# Reading an antibody interface with CheW, swap by swap

The target was the chemotaxis protein CheW from Ramlibacter, or possibly one domain of it. In bacteria, CheW couples chemoreceptors to the kinase CheA.

Target sequence: MTESDLLATMDDAPPDAADGSAPFTAPARLLEYRRGGFVAFAPHTTMALLEEPPVTPVPGAPYYCVGLIPWQDGHVPLLDLNTLLQACPPSEPAPLGHALVLAWQAAPGAPLEYGAVCARSLVQMIEVSDGQACDLPSDSDLWPWIAIACFEHGGRAVPVVDTARLFAELRR

Starting antibody Fv: VH: DVQLQESGPSLVKPSQTLSLTCSVTGDFLLFPSPSWIRKFPGNRLEYMGYVALTERTYYNPSLKSRISITRDTSKNQYYLDLNSVTTEDTATYYCANFSRVYWGQGTLVTVSA VL: DIVLTQSPATLSVTPGNSVSLSCRASQSIYDYLHWYQQKSHESPRLLIKYADESMSGIPSRFSGSGSGTDFTLSINSVETEDFGMYFCQQSGSSPITFGGGTKLEIK

Predicted complex (target, then binder):
């Protein structure tokens, strides 16, 4: 292996990325985080969709944290992405109490950790091609921090959220 | 609740640099920098730009050669520098949080010889 | 840049009547359209996000509608505190842009 190969691996090495294996398309898990607004997750990070899980509020939690929900033998934080992205309390409660459980790692090889995000509807699996790539929307300046990519679907921008970016920084 | 306050000189001479500070306090201090927005005489609003958590900047292309936005996260202060000002830069300057829900009260800056 | 055209530029209304303010985008912005109120000597106040989502604490007489290129802010039974400037703002494309405003004034 040459030094050039190492640098390619460290820079823009093609992701045989956890979600991408198809030559022309890659699967993505589509989540409605606000009415008519969608984000996507790599399918391998999506663990379960919980319908109306019981939520235990946490006094003093960040404004975007709905509380804790039971997951396996413990609890995980439930975040409202719309509230996080808008930096203000929502004017209306989410119509459905669904939660999508997500896996993340602080670093490659680190133990899996879990968190959840509110879902307004059932989570869909879609196929995305490179031709759908687009710029991140400007409705929140937080997008460049938590998103690794964006694609156009249904005439709107769909940021691809990195679970490690979302949860590692917010854990603190 | 988030509170934003603009500060800086109210009068700047042409060709100089306009420098303003946005100070942020309140419950939502963990979020990315505020955006800068200005309102000209005649009620025209112009988005100017921001600096992200990742230190990446976004500037309105109309200002790109003259604008610099920086931050000091230890002080929760965010700085706007606009170089080579003219009388056409006379405006009320606002900072607003990253989603434009909370706005400062604004500061009028007059560019005059 | 996306141009937002607000009409009318000035709208005179007697308190108690209802009005509609128009904002038209030069290209589709789906639902990335937001409405602000600005009264004299005050900062802008966000009323409606994403075309039709009212912010917490906004009186129910304010409502928004539309998608794509044509958007409307409706004020049912205008009150005296509603007079001032109204701006639309888009976030569907960079840079963020604002409409020229509609001045709502007493007839």
């Amino acid at each position: 292996m040459t030094e050039s190969d190492l640098l390619a691996t460290m820079d823009d090495a093609p992701p045989d990325a956890a979600d991408g294996s198809a030559p022309f398309t890659a699967p993505a898990r589509l989540l409605e985080y606000r009415r008519g607004g969608f984000v996507a997750f790599a399918p391998h990070t999506t663990m379960a969709l919980l319908e109306e899980p019981p939520v235990t509020p946490v006094p003093g939690a960040p404004y975007y944290c709905v509380g804790l929900i039971p997951w396996q033998d413990g609890h995980v934080p439930l975040l409202d992405l719309n509230t996080l992205l808008q930096a203000c309390p929502p004017s209306e409660p989410a119509p459905l109490g669904h939660a999508l459980v997500l896996a993340w790692q602080a670093a490659p090889g680190a133990p899996l950790e879990y968190g959840a995000v509110c879902a307004r509807s059932l989570v869909q699996m879609i196929e995305v091609s490179d031709g759908q790539a687009c710029d991140l929307p400007s409705d929140s300046d937080l997008w460049p921090w938590i998103a690794i990519a964006c694609f156009e679907h249904g005439g709107r921008a769909v940021p691809v959220v990195d679970t490690a970016r979302l949860f590692a920084e917010l854990r603190r | 609740d988030v509170q934003l306050q603009e500060s800086g000189p109210s009068l700047v001479k042409p060709s100089q640099t306009l420098s303003l500070t946005c100070s942020v306090t309140g419950d939502f201090l963990l979020f990315p920098s505020p955006s800068w927005i200005r309102k000209f005489p005649g009620n025209r609003l112009e988005y100017m730009g921001y600096v992200a958590l990742t230190e990446r900047t976004y500037y309105n292309p109309s200002l790109k050669s003259r604008i610099s936005i920086t931050r000091d996260t230890s002080k929760n202060q965010y700085y706007l520098d606009l170089n080579s000002v003219t009388t056409e830069d006379t405006a009320t300057y606002y900072c607003a949080n990253f989603s434009r829900v909370y706005w400062g009260q604004g500061t009028l800056v007059t560019v005059s010889a | 840049d996306i141009v937002l055209t607000q009409s009318p530029a000035t709208l005179s209304v007697t308190p108690g009547n209802s009005v509609s303010l128009s904002c038209r985008a030069s290209q589709s912005i789906y639902d990335y359209l937001h409405w602000y109120q600005q009264k004299s000597h005050e900062s802008p106040r966000l009323l409606i996000k994403y075309a039709d989502e009212s912010m917490s604490g906004i009186p129910s007489r304010f409502s928004g509608s539309g998608s794509g290129t044509d958007f409307t802010l409706s004020i049912n039974s205008v009150e005296t505190e509603d007079f001032g400037m109204y701006f639309c703002q888009q976030s569907g494309s960079s840079p963020i842009t604002f409409g020229g405003g509609t001045k709502l004034e007493i007839k």

The site combined hydrophobic residues (L84, L85, L142, W145), an acidic loop carrying D139 and D141, and the arginines R34, R35 and R156. Antibody residues are marked HC for heavy chain or LC for light chain, and unmarked residues belong to CheW. Numbering is sequential along each chain and follows no antibody scheme.

All structures were modeled, so read every binding effect as a prediction rather than a measurement. Each step was made on, and compared with, the best design so far, called the working design.

## Step 1: HC Y102R

Where HC Y102R was made, predicted affinity fell sharply. The tyrosine, in CDR-H3, had only grazed A87, C88 and P89, yet with arginine the antibody could not be placed reliably. This uncharged loop may suit a ring better than a flexible cation, though such faint contacts hardly explain so large a loss. The swap was dropped.

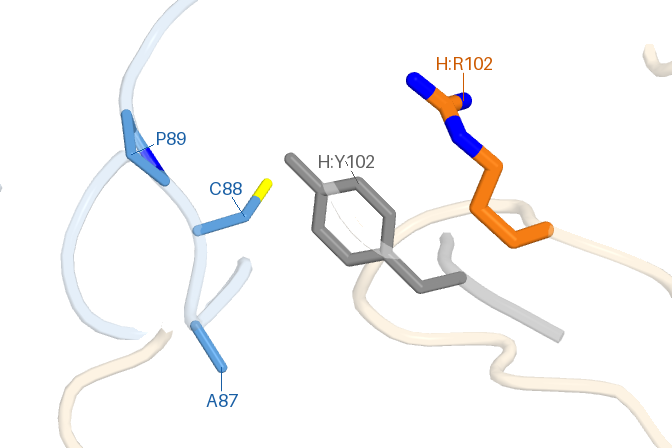
HC Y102R beside A87, C88 and P89, with the old side chain in gray, the new one in orange and target residues in blue. Here and below, any dashes link polar atoms that lie close in one sampled model; the text follows the consensus of the predictions, so the two can differ.

## Step 2: HC L30I and HC P32N

The computed effect of HC L30I with HC P32N was strongly unfavorable for binding. In CDR-H1, neither residue at HC position 30 held a steady contact. HC P32 had rested against L142, whereas the asparagine merely brushed A87. Elsewhere, HC V101 left C88, while LC Y30 gained E152. Losing hydrophobic packing may have hurt, but neither swap was tested alone. The pair was discarded.

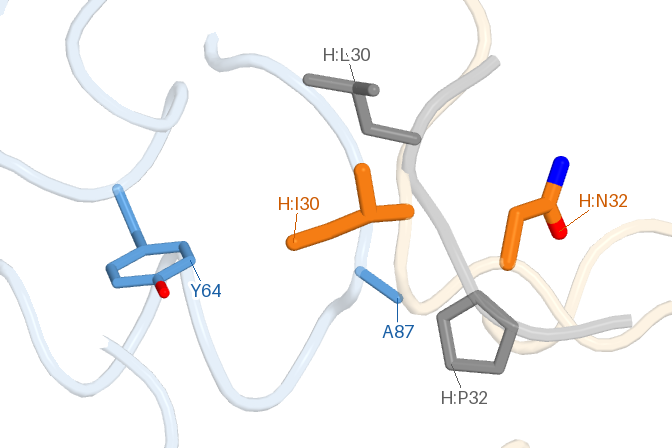
HC P32N and HC L30I near Y64 and A87, with the old binder laid onto the new pose.

## Step 3: HC P32N, HC A52N and HC F98G

Together, HC P32N, HC A52N and HC F98G left the modeled hold on CheW tighter. This time HC N32 lay against A87 and hydrogen-bonded to its backbone. In CDR-H3, HC F98 had contacted L85, A87, D141 and L142; glycine traded that packing for a backbone-to-backbone hydrogen bond with D141. HC position 52, in CDR-H2, had no steady contact before or after, and the light chain lost hydrogen bonds to Q86 and S91.

Removing the ring may have let the backbones approach and made room for the asparagine. Although no single swap can take the credit, HC P32N had now appeared in both a loss and a gain, showing how much its companions mattered. This became the working design.

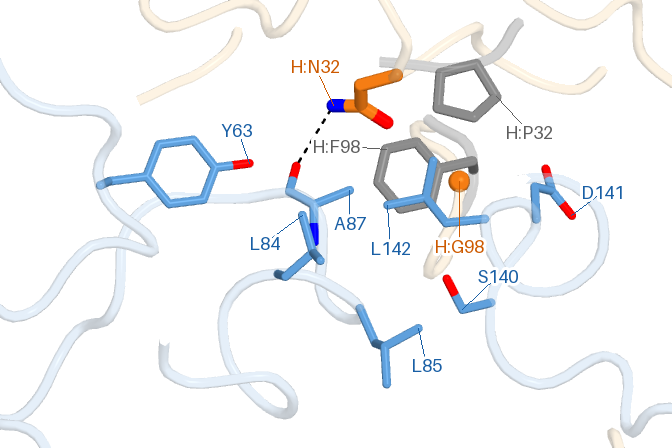
HC F98G and HC P32N among target residues including L85, A87, D141 and L142.

## Step 4: HC S35R, LC Y32R and LC I96S

When HC S35R, LC Y32R and LC I96S were introduced, predicted binding went down steeply. LC Y32, in CDR-L1, had lain against P137, D139 and A157, LC I96 had contacted S138, and HC S35 had just reached D141. The variant had no dependable pose. Arginines near an acidic loop look attractive on paper, but here they may have lacked room, or the lost packing may have outweighed the charge. None of the swaps was kept.

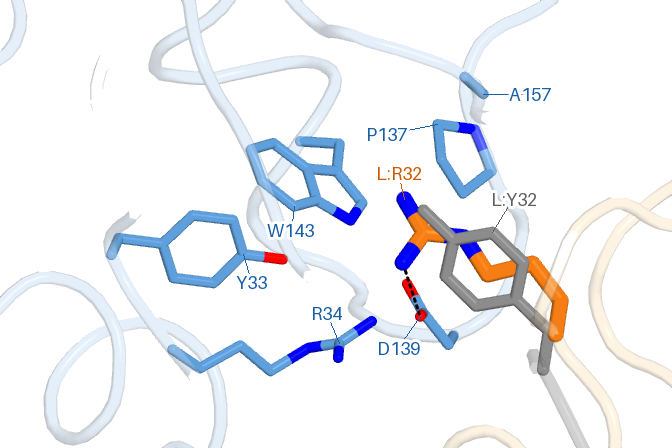
LC Y32R with nearby target residues including R34, P137, D139 and A157.

## Step 5: HC F31V, HC S35K and LC D31Q

With HC F31V, HC S35K and LC D31Q in place, expected affinity plunged. HC F31 had nestled among Y64, L84, L142, W145 and E169, and LC D31 had formed a salt bridge with R34. No trustworthy pose emerged. Plausibly, valine was too small to replace the ring, glutamine gave up a useful charge, or lysine crowded the space near D141. The working design stayed unchanged.

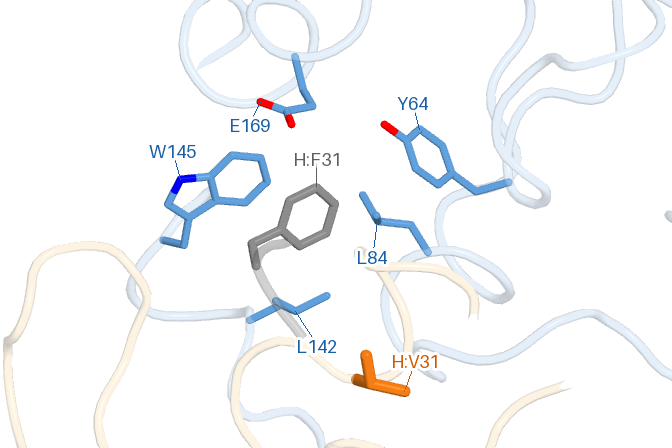
HC F31V laid onto the earlier design's pose, among Y64, L84, L142, W145 and E169.

## Step 6: LC Y50L

LC Y50L had a strongly unfavorable predicted effect on binding. This CDR-L2 tyrosine had packed against R34 and D139 and hydrogen-bonded to D139. Leucine retained only the R34 contact, and on the other chain HC Y50 lost its bond to the D141 backbone. Because the swap stood alone, the loss traces to this position. Hydrophobic bulk was apparently no substitute for a ring with a hydroxyl reaching the acidic loop, and the tyrosine stayed.

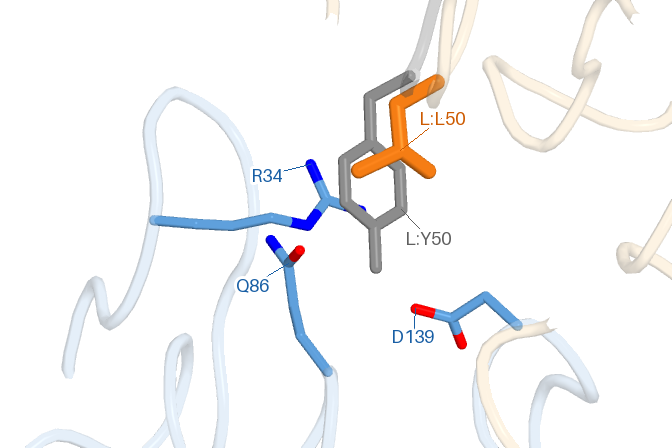
LC Y50L beside R34, Q86 and D139.

## Step 7: HC S35A and HC Y58F

HC S35A and HC Y58F left the computed hold looser than that of the working design. Each removed a hydroxyl. The alanine lost serine's faint touch on D141, and in CDR-H2 the phenylalanine only skimmed P144, against which tyrosine had packed. New contacts elsewhere, with W145 and A157, evidently did not compensate. Either hydroxyl may have helped position its surroundings. Both swaps were dropped.

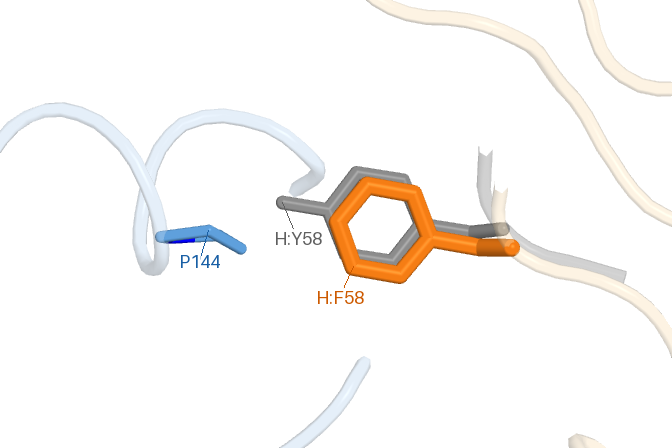
HC Y58F next to P144.

## Step 8: LC D52P

When LC D52P was made, modeled binding went down. The CDR-L2 aspartate had formed a salt bridge with R35, while proline made no lasting contact. Heavy-chain contacts with E169 and the D141 backbone also disappeared. The missing charge pair is the simplest explanation, although proline may also have strained the loop. The aspartate was retained.

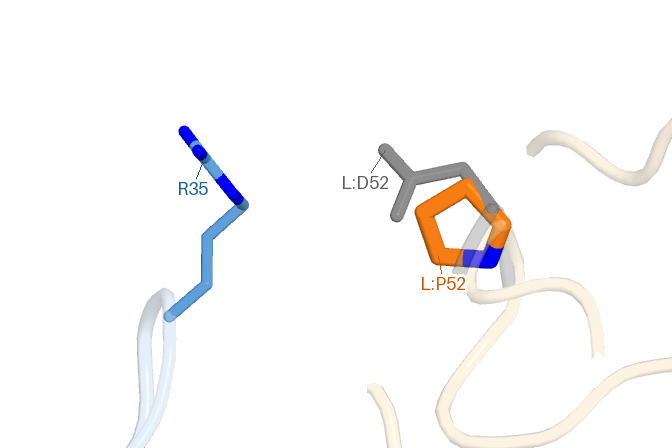
LC D52P next to R35.

## Step 9: HC S35L, LC Y30L and LC Y50R

Where HC S35L, LC Y30L and LC Y50R were combined, predicted affinity dropped a long way. LC Y30 had covered E152, G155 and R156 and hydrogen-bonded to E152, LC Y50 had spanned R34 and D139, and HC S35 had sat at the edge of D141. The variant found no convincing placement. Given step 6, losing LC Y50 may have been enough, and arginine there could also repel R34. The set was discarded.

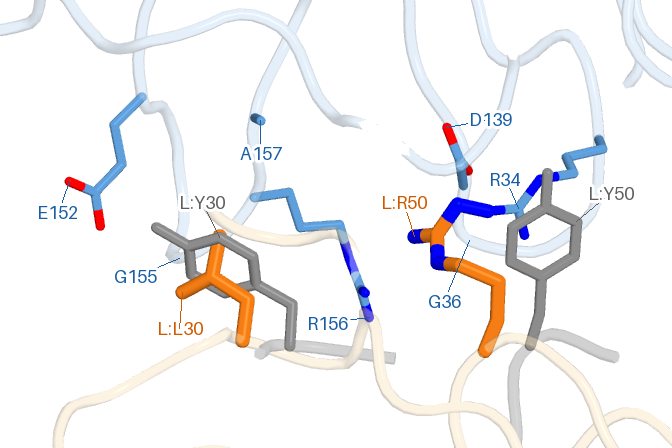
LC Y30L and LC Y50R with target residues including R34, D139, E152 and R156.

## Step 10: HC F31H, LC Y50R and LC S56Q

The expected effect of HC F31H, LC Y50R and LC S56Q on binding was heavily unfavorable. The swaps made the ring beside L84, L142 and W145 more polar, again removed the tyrosine bonded to D139, and replaced a serine bonded to S91. Without a reliable pose, new contacts could not be read, though LC Y50R was again a likely contributor. Nothing was carried forward.

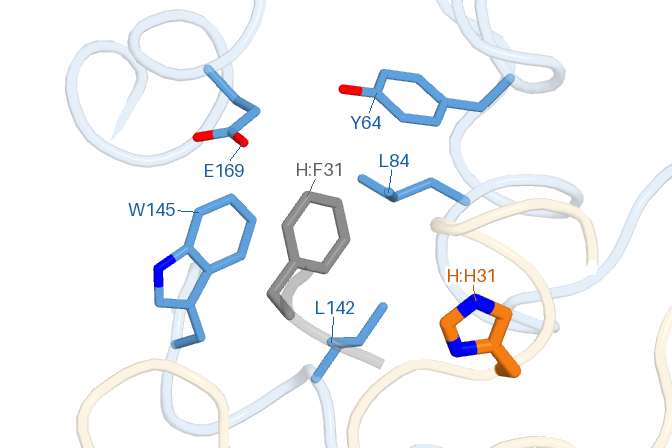
HC F31H laid onto the earlier design's pose, with Y64, L84, L142, W145 and E169.

## Step 11: HC L30P, HC N97F and LC D31Y

HC L30P, HC N97F and LC D31Y left the predicted hold far looser. HC N97, in CDR-H3, had hydrogen-bonded to the backbone of Q86 and A87, which a phenylalanine side chain cannot do. Nor could tyrosine reproduce the salt bridge from LC D31 to R34. HC L30 had scarcely reached E169, but proline might have reshaped its loop. Any of these could explain why no credible pose appeared, and all were dropped.

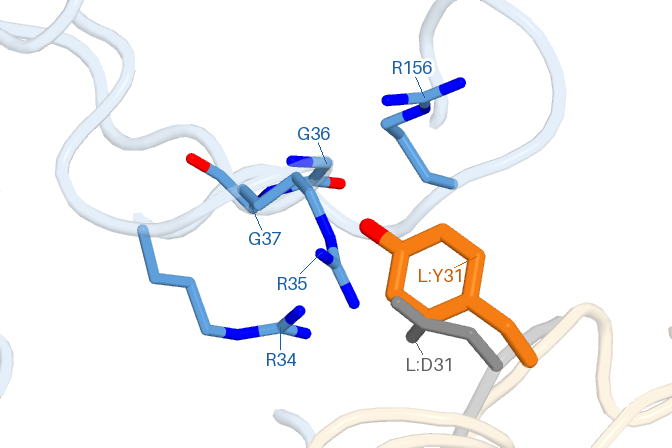
LC D31Y laid onto the earlier design's pose, near R34, R35 and R156.

## Step 12: HC L29K

When HC L29K was made, computed binding went up. Neither leucine nor lysine at this CDR-H1 position touched CheW steadily, but the pose shifted. In CDR-H2, HC T54 met R172, and HC R56 settled against W145 and formed a salt bridge with E169. Meanwhile HC F31 left W145 and E169, and HC L53 left W145. The benefit was presumably indirect, and the contacts do not reveal how lysine caused the shift. The swap joined the working design.

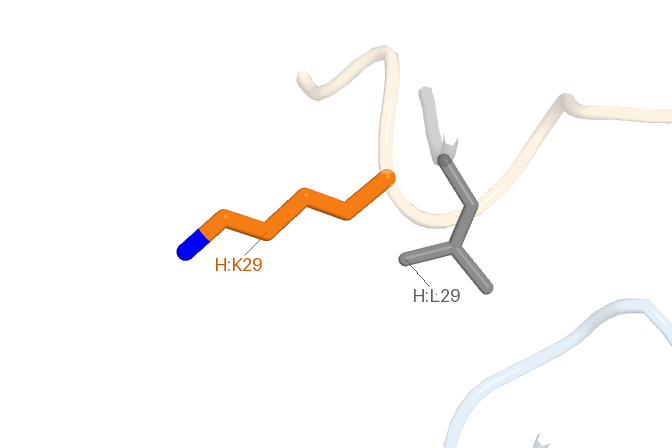
HC L29K, with the old binder laid onto the new pose and no target residue close enough to draw.

## Step 13: LC Y32D

Where LC Y32D was made, modeled affinity declined. The tyrosine had packed against P137, D139 and A157 and bonded to the A157 backbone; aspartate instead formed a salt bridge with R34. The pose moved, returning HC F31 and HC L53 to W145, while HC R56 lost W145, HC T54 lost R172 and HC Y50 lost its D141 backbone bond. A new charge pair seemingly could not replace a well-fitted ring, and the swap was not kept.

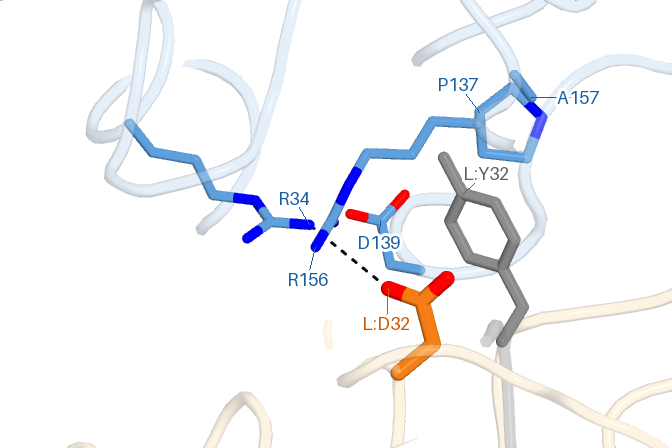
LC Y32D among R34, P137, D139, R156 and A157.

## Step 14: HC P34W and HC T54F

The predicted effect of HC P34W with HC T54F was favorable for binding. HC T54 had contacted E169 and R172. Phenylalanine gave up a hydrogen bond to E169, kept the backbone bond to R172, and packed against L142, W145, I146, E169 and L170. HC N32 also gained L142 and bonds to the backbone of L84 and L85.

Burying a ring in this largely hydrophobic patch is an appealing explanation. However, HC W34, which like the proline had no steady target contact, may have helped by rearranging CDR-H1. Both swaps were kept.

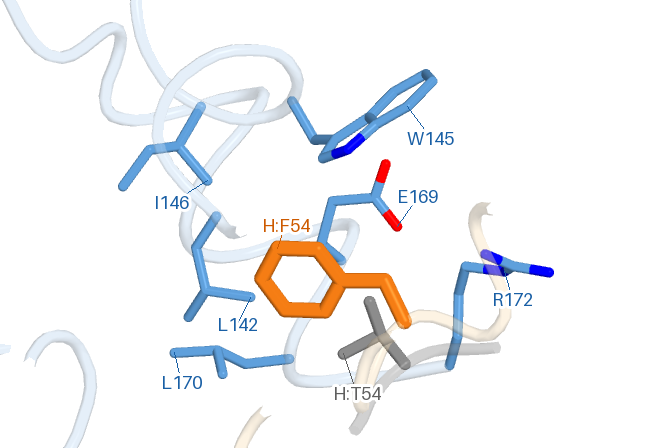
HC T54F among L142, W145, I146, E169, L170 and R172.

## The resulting design

The best design came from step 14 and carried HC L29K, HC P32N, HC P34W, HC A52N, HC T54F and HC F98G. It was predicted to bind far better than the start, with a confidently modeled interface.

Final sequences: VH: DVQLQESGPSLVKPSQTLSLTCSVTGDFKLFNSWSWIRKFPGNRLEYMGYVNLFERTYYNPSLKSRISITRDTSKNQYYLDLNSVTTEDTATYYCANGSRVYWGQGTLVTVSA VL: DIVLTQSPATLSVTPGNSVSLSCRASQSIYDYLHWYQQKSHESPRLLIKYADESMSGIPSRFSGSGSGTDFTLSINSVETEDFGMYFCQQSGSSPITFGGGTKLEIK

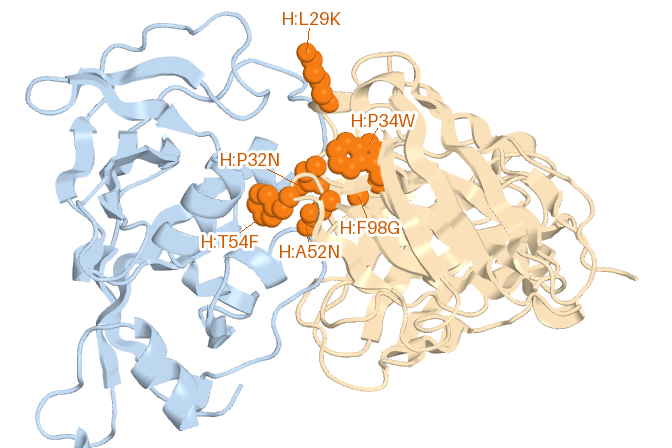
The whole final complex, with CheW in pale blue, the antibody in pale orange and side chains that differ from the start as orange spheres.

## What CheW wants from a binder

On the light chain, the predictions favored tyrosines that both pack and hydrogen-bond: LC Y50 against R34 and D139, and LC Y32 against P137, D139 and A157. Single swaps supported both, as well as aspartate over proline at LC position 52. LC Y30 near E152 and the acidic LC D31, which finally paired with R156, were changed only in groups, so their value is less certain.

On the heavy chain, the favored design placed an aromatic HC F54 against L142, W145, I146 and L170, with a basic HC R56 beside E169. Asparagines at HC positions 32, 52 and 97 bonded to target backbone, and HC Y102 lay against P89. Lysine at HC position 29 helped without a steady contact, while HC G98 and HC W34 were supported only in combination.

The predictions argued against arginine at HC position 102 and against trading fitted tyrosines for charge or plain hydrophobic bulk. They also suggested keeping a small serine at HC position 35, since every variant with a larger residue there lacked a reliable pose, though each carried other swaps too.